Nanobody variants against a STAS/SEC14 domain protein

The surface covered by the nanobody lay mostly on the strands near the N-terminus of its target, a STAS/SEC14 domain-containing protein from Paenibacillaceae, and spread onto neighbouring loops and helices. All structures and effects on binding described here came from computational prediction, and none was measured at the bench.

Target sequence: MLYFESKHGVVSWDENLQSVLVEWKGFAYGEEFKSILLQGAELLKQMGGSRVLMDTRQGSAIKAEDKTWIGEFFVRRAYESGLRRLAMLEPASMVAKLSVTRTVSGLGSLPYLQENFTDWDEAVEWLSVTPKPALAIS

Starting nanobody: QVQLVESGGGLVQAGGSLRLSCAASGFTPSHYSIAWFRRAPGKEREFVAAINWNSGNTFYTDSVKGRFTISRDHAKNTVSLQMNSLRPEDTAVYYCATKKVRSPKVYWGQGTRVTVSA

Backbone model:
Amino acid sequence: MLYFESKHGVVSWDENLQSVLVEWKGFAYGEEFKSILLQGAELLKQMGGSRVLMDTRQGSAIKAEDKTWIGEFFVRRAYESGLRRLAMLEPASMVAKLSVTRTVSGLGSLPYLQENFTDWDEAVEWLSVTPKPALAIS
Amino acid sequence: QVQLVESGGGLVQAGGSLRLSCAASGFTPSHYSIAWFRRAPGKEREFVAAINWNSGNTFYTDSVKGRFTISRDHAKNTVSLQMNSLRPEDTAVYYCATKKVRSPKVYWGQGTRVTVSA
């Protein structure tokens, strides 16, 4: 379900994955960068979900001010919106891949699980891991 | 060749109703969802409602819940938006849009104008 599009990003709900899908296209920064991520967190909250697939394969580098904003504000906002698992599809561009990789490692300890992938099917498989069964009641 | 064509816009008094239609062609609906967006004068385009073509599951922005109903017609390849209890703040150009699965490719219709007078 398409929820939001800007020049450089698309936010949607994938019913099969029970996940928010955030797809990047080109170089987003500043207000647009924040808007794409905040719309993703808002959709996650509204759908009562816990999973995000962050598709950066067509994305670009992350501007330094936006990296700071991720660490200081967005990580907490995402967790408060219900985020528990985030699968990231790495950028195809070498420059963008280095930028995204450095941004992720610079965040340190996260309150949710995050893993990087190059392959869509591997990302989806990891993202779809169900919680361990609770105690059998019957 | 994905094409989306909106229809059913017009002028209506506050409290009235309109039904918008979005005719879709050039794609396999099973891999898509169709959404309605609107743009008021001087404002950014905002999400209104969406329906998954296969499941029929719906989602609405808070300001339209209980007033608007999105539905699909498999035979006509259309999605409709029934807008009831219309308010002046619903005045906008309404667009239907669809997104290809596993791709950031989005397709937009041309829009249909809805004017709600006091």

Residues were numbered sequentially along each chain, without an antibody numbering scheme. Every mutation was in the binder, and each round was compared with the working design, the best one up to that point.

Round 1 tried T58Y in CDR2, and the prediction, in short, was far worse. Binder Thr58 had made no steady contact with the target, yet with tyrosine there the nanobody could not be placed reliably. The contacts did not explain the loss.

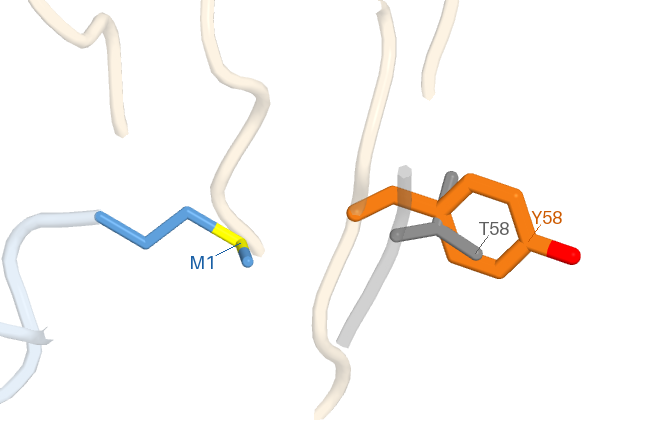
T58Y beside target Met1, with the old side chain in gray, the new one in orange and the target in blue. Dashes in these pictures mark polar contacts in a single prediction; the text goes by what most predictions agree on, which may be fewer bonds.

Round 2 tested F59S, classed as strongly reducing predicted affinity. Phe59 in CDR2 had rested against target Met1, Tyr3, Leu43, Gln46 and Met47, and the serine variant gave no trustworthy complex. Serine probably offered too little nonpolar surface for this largely hydrophobic patch.

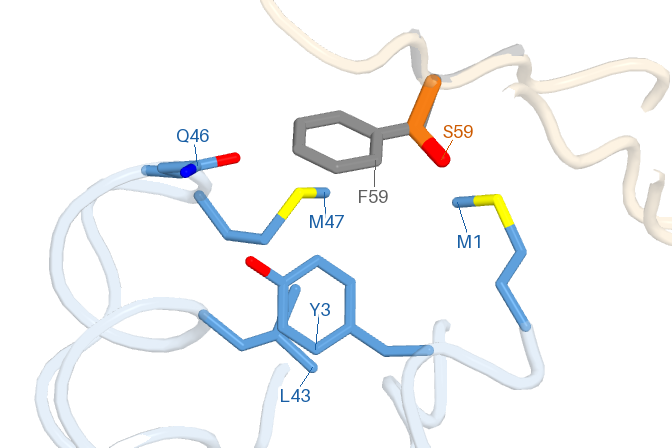
F59S overlaid on the earlier pose, with target Met1, Tyr3, Leu43, Gln46 and Met47.

Once A50I was introduced in round 3, the nanobody became a much weaker predicted binder. The methyl group of CDR2 Ala50 had sat against target Met1, and with isoleucine the binding mode became uncertain. There may have been no room for a larger side chain.

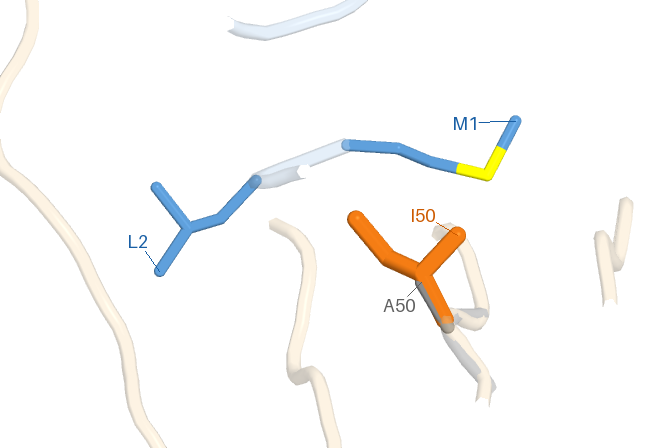
A50I overlaid on the earlier pose, with target Met1 and Leu2.

For R102E in round 4, the one-word prediction was worse. Arg102 in CDR3 had lain against target Trp120 and formed a salt bridge with target Asp121. Glutamate kept the tryptophan contact but lost the bridge, and the backbone hydrogen bond from binder Ser103 to target Glu23 also went. Putting one acid near another was a likely cost.

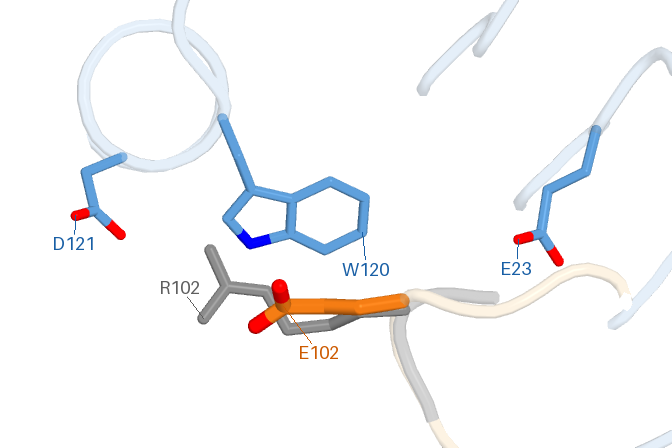
R102E with target Glu23, Trp120 and Asp121.

Round 5 combined Y32N in CDR1 with V106A in CDR3, a pair classed as enhancing predicted affinity. Neither tyrosine nor asparagine at position 32 touched the target steadily. Val106 had reached target Leu2, Glu5 and Val10, whereas alanine reached only Leu2. Elsewhere, binder Trp108 gained contact with target Leu2, and binder Phe59 lost target Tyr3. These shifts did not show which mutation helped, and both entered the working design.

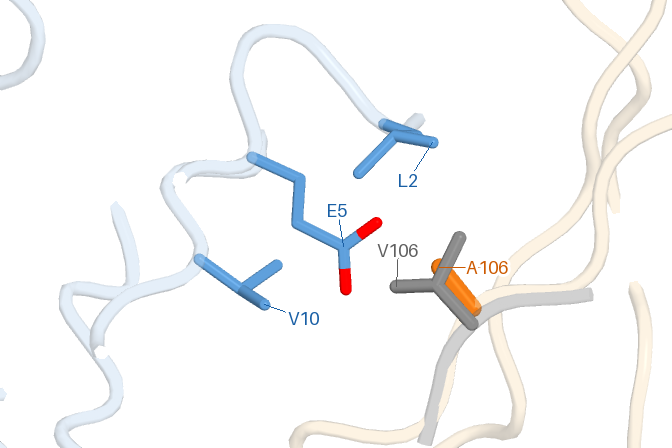
V106A with target Leu2, Glu5 and Val10.

With K99D and S103E introduced into CDR3 in round 6, modelled binding became far weaker. Lys99 had lain along target Leu2, Val10 and Ser12 and formed a salt bridge with target Glu23, to which binder Ser103 made a backbone hydrogen bond. The variant had no dependable placement. The new acids may have been repelled by Glu23, although their effects could not be separated.

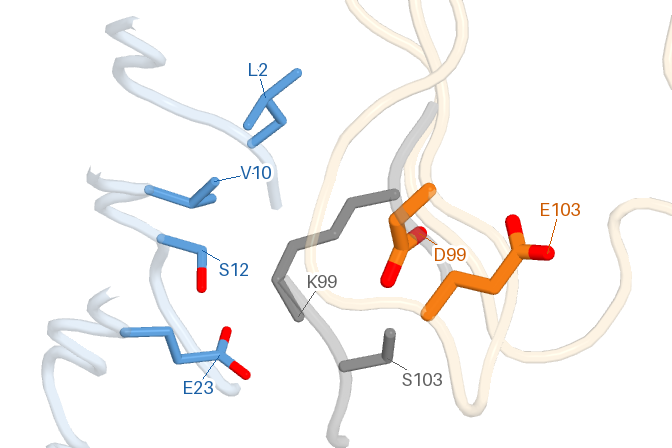
K99D and S103E overlaid on the earlier pose, with target Leu2, Val10, Ser12 and Glu23.

Round 7 tried K100E, and in a word the prediction was better. This CDR3 position had no lasting target contact with either charge, and neighbouring Lys99 lost its contact with target Leu2, so the interface offered no clear explanation. The mutation was carried forward.

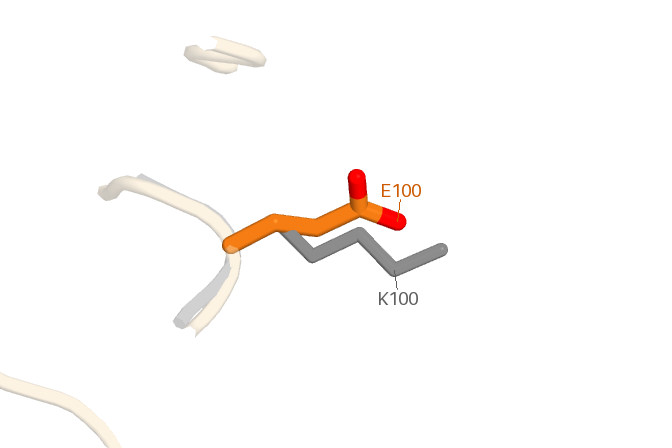
K100E, with no target residue near enough to be drawn.

Round 8 paired N52P with R102H, and the computed classification was strongly affinity-reducing. In CDR2, proline still touched target Glu15 but could not donate the hydrogen bond that Asn52 had made, and binder Asn57 let go of Glu15 altogether. In CDR3, histidine stayed against target Trp120 without arginine's bridge to target Asp121. Binder Phe47 also lost target Met1. A new hydrogen bond from binder Ser33 to the Met1 backbone, and the return of binder Lys99 to target Leu2, apparently did not compensate. Either mutation could have driven the loss.

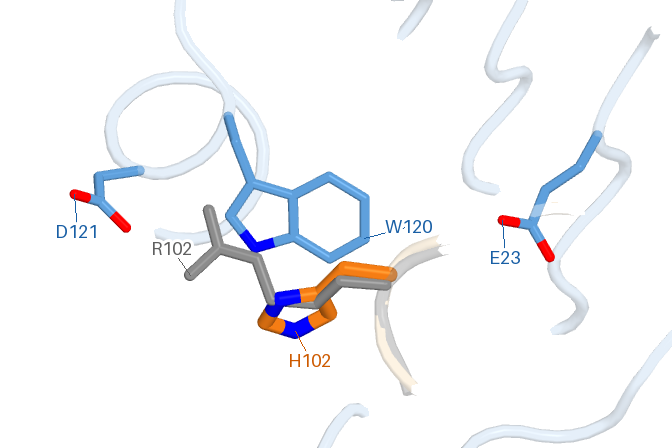
R102H with target Glu23, Trp120 and Asp121.

Once R102V was made alone in round 9, the nanobody was expected to bind far more weakly. Arginine had engaged target Trp120 and Asp121, while valine left the complex unresolved. A short, uncharged side chain could not form the salt bridge and perhaps struggled to reach the tryptophan as well.

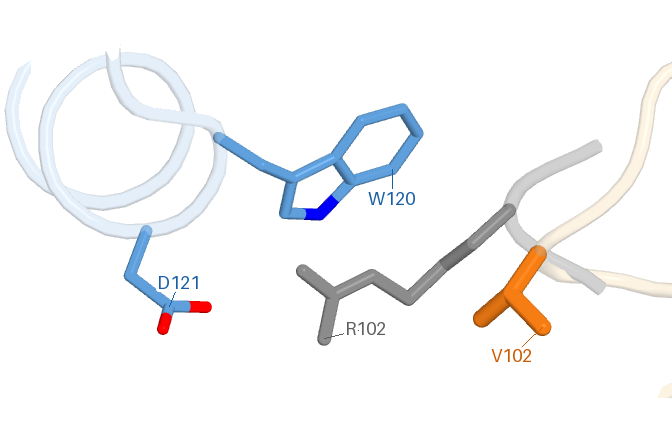
R102V overlaid on the earlier pose, with target Trp120 and Asp121.

The prediction for F59T in round 10 came down to one word, better. In the working design, Phe59 had touched target Met1, Gln46 and Met47. Threonine kept the methionine contacts, and binder Lys99 regained target Leu2. An aromatic ring was evidently dispensable. Threonine's methyl group may have supplied packing that serine lacked, though serine had been tried in an earlier background. F59T joined the working design.

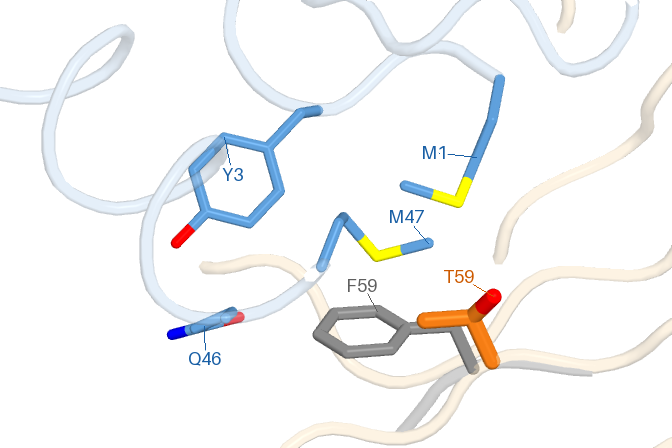
F59T with target Met1, Tyr3, Gln46 and Met47.

Round 11 tested A35T in CDR1, classed as about neutral for predicted affinity. Alanine had only grazed target Leu2, whereas threonine pressed against it and hydrogen-bonded to its backbone. The cost of taking a hydroxyl out of water may have offset the added contact. The working design kept Ala35.

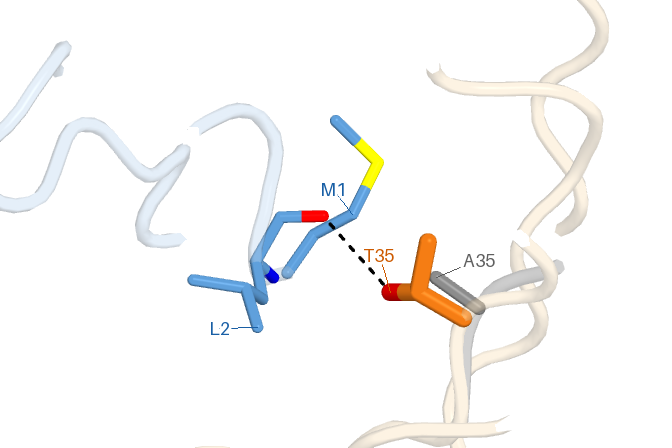
A35T with target Met1 and Leu2.

After R102F and S103K went in together in round 12, predicted binding was much weaker. Arg102 had held target Trp120 and Asp121, while Ser103 only brushed target Glu23. No reliable arrangement emerged for the variant. Losing the salt bridge fitted the other results at position 102, but the lysine's share remained unknown.

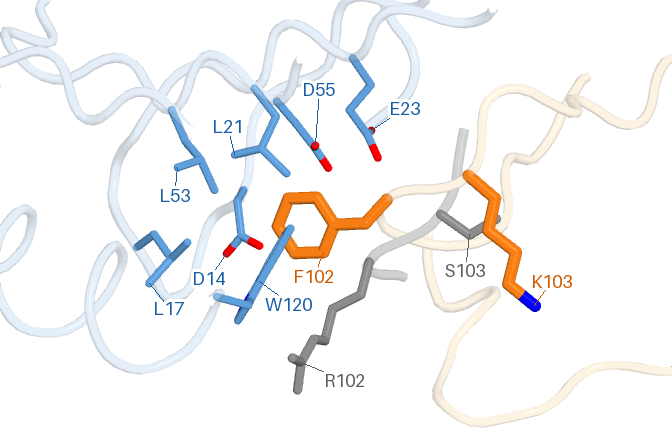
R102F and S103K overlaid on the earlier pose, with target residues including Asp14, Glu23, Asp55 and Trp120.

Round 13 tried V101T with K105L, and the predicted effect was best summed up as neutral. Neither CDR3 position engaged the target steadily before or after. Around target Glu23, binder Ser103 gained a backbone hydrogen bond while binder Pro104 lost its packing. Neither mutation was kept.

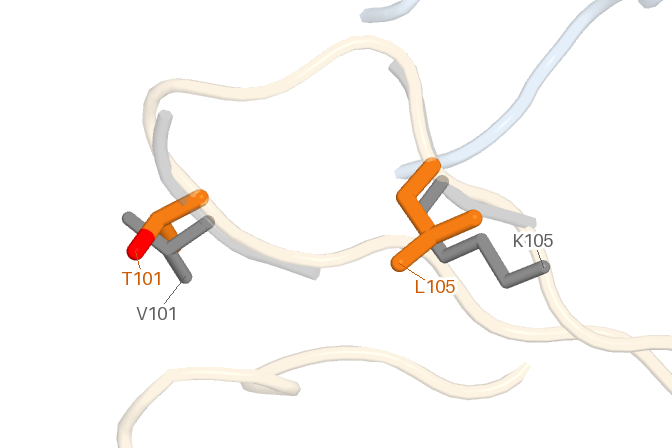
V101T and K105L, with no target residue near enough to be drawn.

The round 14 mutant, A50Y, was classed as sharply lowering computed affinity. Tyrosine retained alanine's contact with target Met1 and added packing and a hydrogen bond to target Glu15. However, binder Asn57 lost its own hold on Glu15, and binder Ser33 came off Met1. The large ring seemed to make its contacts at the expense of its neighbours.

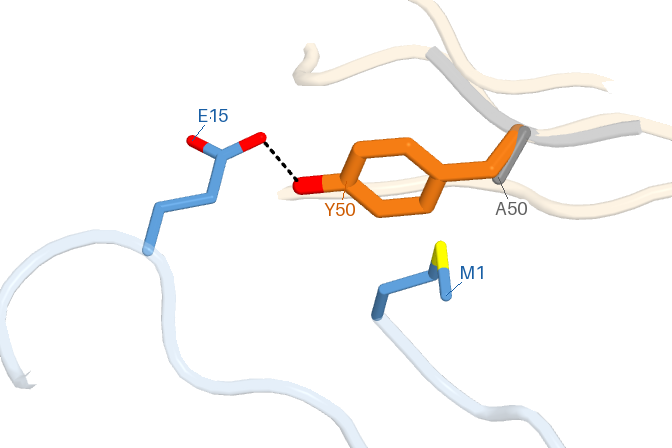
A50Y with target Met1 and Glu15.

Once N57M and P104Y were introduced in round 15, the nanobody became a far weaker binder in the model. Asn57 in CDR2 had hydrogen-bonded to target Glu15, and Pro104 in CDR3 had nestled against target Val10 and Glu23. The variant could not be positioned with confidence. Methionine lacked the amide donor, and tyrosine may have crowded or loosened the loop, but neither was tested alone.

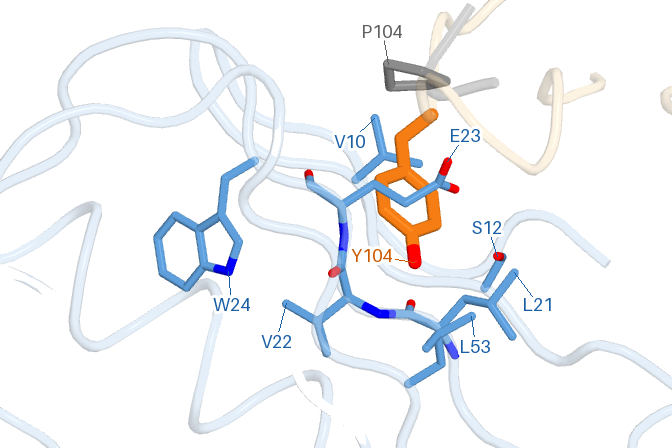
P104Y overlaid on the earlier pose, with target residues including Val10, Ser12 and Glu23.

For A50D in round 16, the predicted verdict was simply worse. Aspartate still touched target Met1, as alanine had, but binder Ser33 lost its packing against that residue and binder Asn57 its packing against target Glu15. Together with the isoleucine and tyrosine results, this suggested a tight space at position 50.

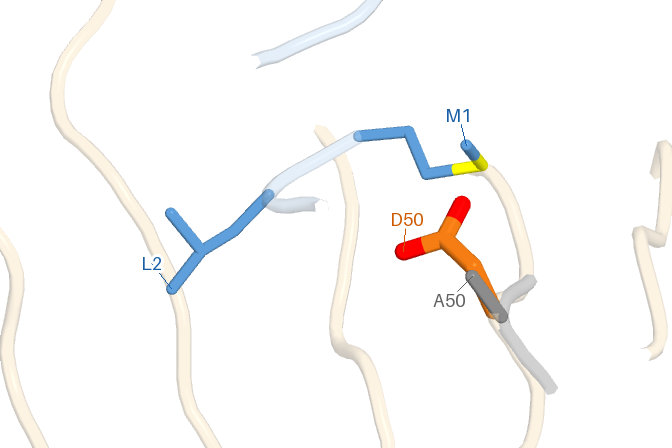
A50D with target Met1 and Leu2.

Round 17 tested the reversal A106V, classed as roughly affinity-neutral in the prediction. Alanine had only skimmed target Leu2 and Glu5, while valine settled against both and reached target Val10. This indifference hinted that Y32N had supplied the gain in round 5, although the background had changed since then. Ala106 stayed.

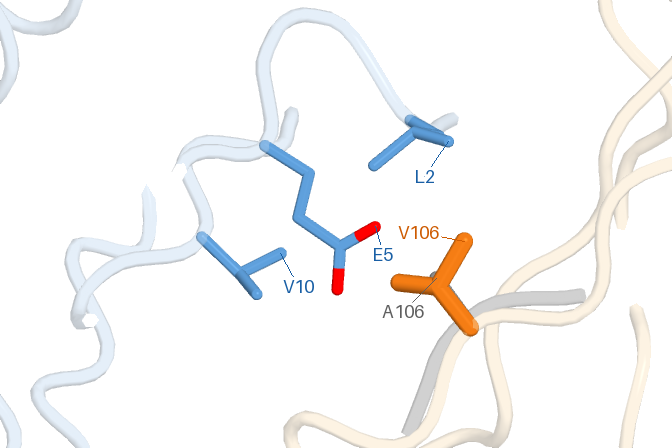
A106V with target Leu2, Glu5 and Val10.

The best design overall was the one from round 10, carrying Y32N, F59T, K100E and V106A. It was predicted to bind far better than the starting nanobody, and its interface was modelled with confidence.

Final nanobody: QVQLVESGGGLVQAGGSLRLSCAASGFTPSHNSIAWFRRAPGKEREFVAAINWNSGNTTYTDSVKGRFTISRDHAKNTVSLQMNSLRPEDTAVYYCATKEVRSPKAYWGQGTRVTVSA

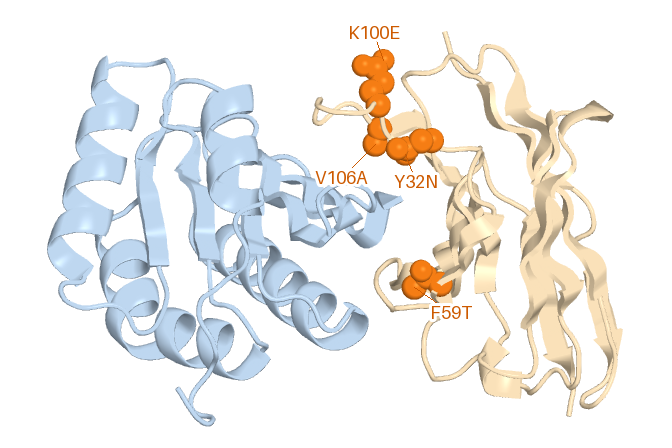
The whole final complex, with the target in pale blue, the binder in pale orange and the side chains that differ from the start as orange spheres.

The predictions favored a binder that met this target's acidic residues with positive charges and hydrogen-bond donors. In CDR3, that meant Lys99 paired with target Glu23, and Arg102 bridging to target Asp121 while lying on target Trp120. In CDR2, it meant Asn52, Ser55 and Asn57 gathered around target Glu15. Nonpolar contact came from framework Phe37, Phe47 and Trp108 over target Met1, Leu2 and Tyr3, with Trp108 also hydrogen-bonding to target Glu5, though these framework positions were never varied. Binder Pro104 covered target Val10. Beside target Met1, the preference was for a very small residue at binder position 50 and some nonpolar surface at 59, where threonine did best.

The predictions disfavored replacing binder Arg102, enlarging Ala50, and placing serine at 59 or tyrosine at 58. On the weaker evidence of paired mutations, they also disfavored acids at 99 and 103, loss of the CDR2 asparagines that held target Glu15, and a bulky ring at 104. They favored Glu100, and possibly Asn32, although neither binder residue touched the target steadily, and added contacts alone did not reliably improve predicted binding.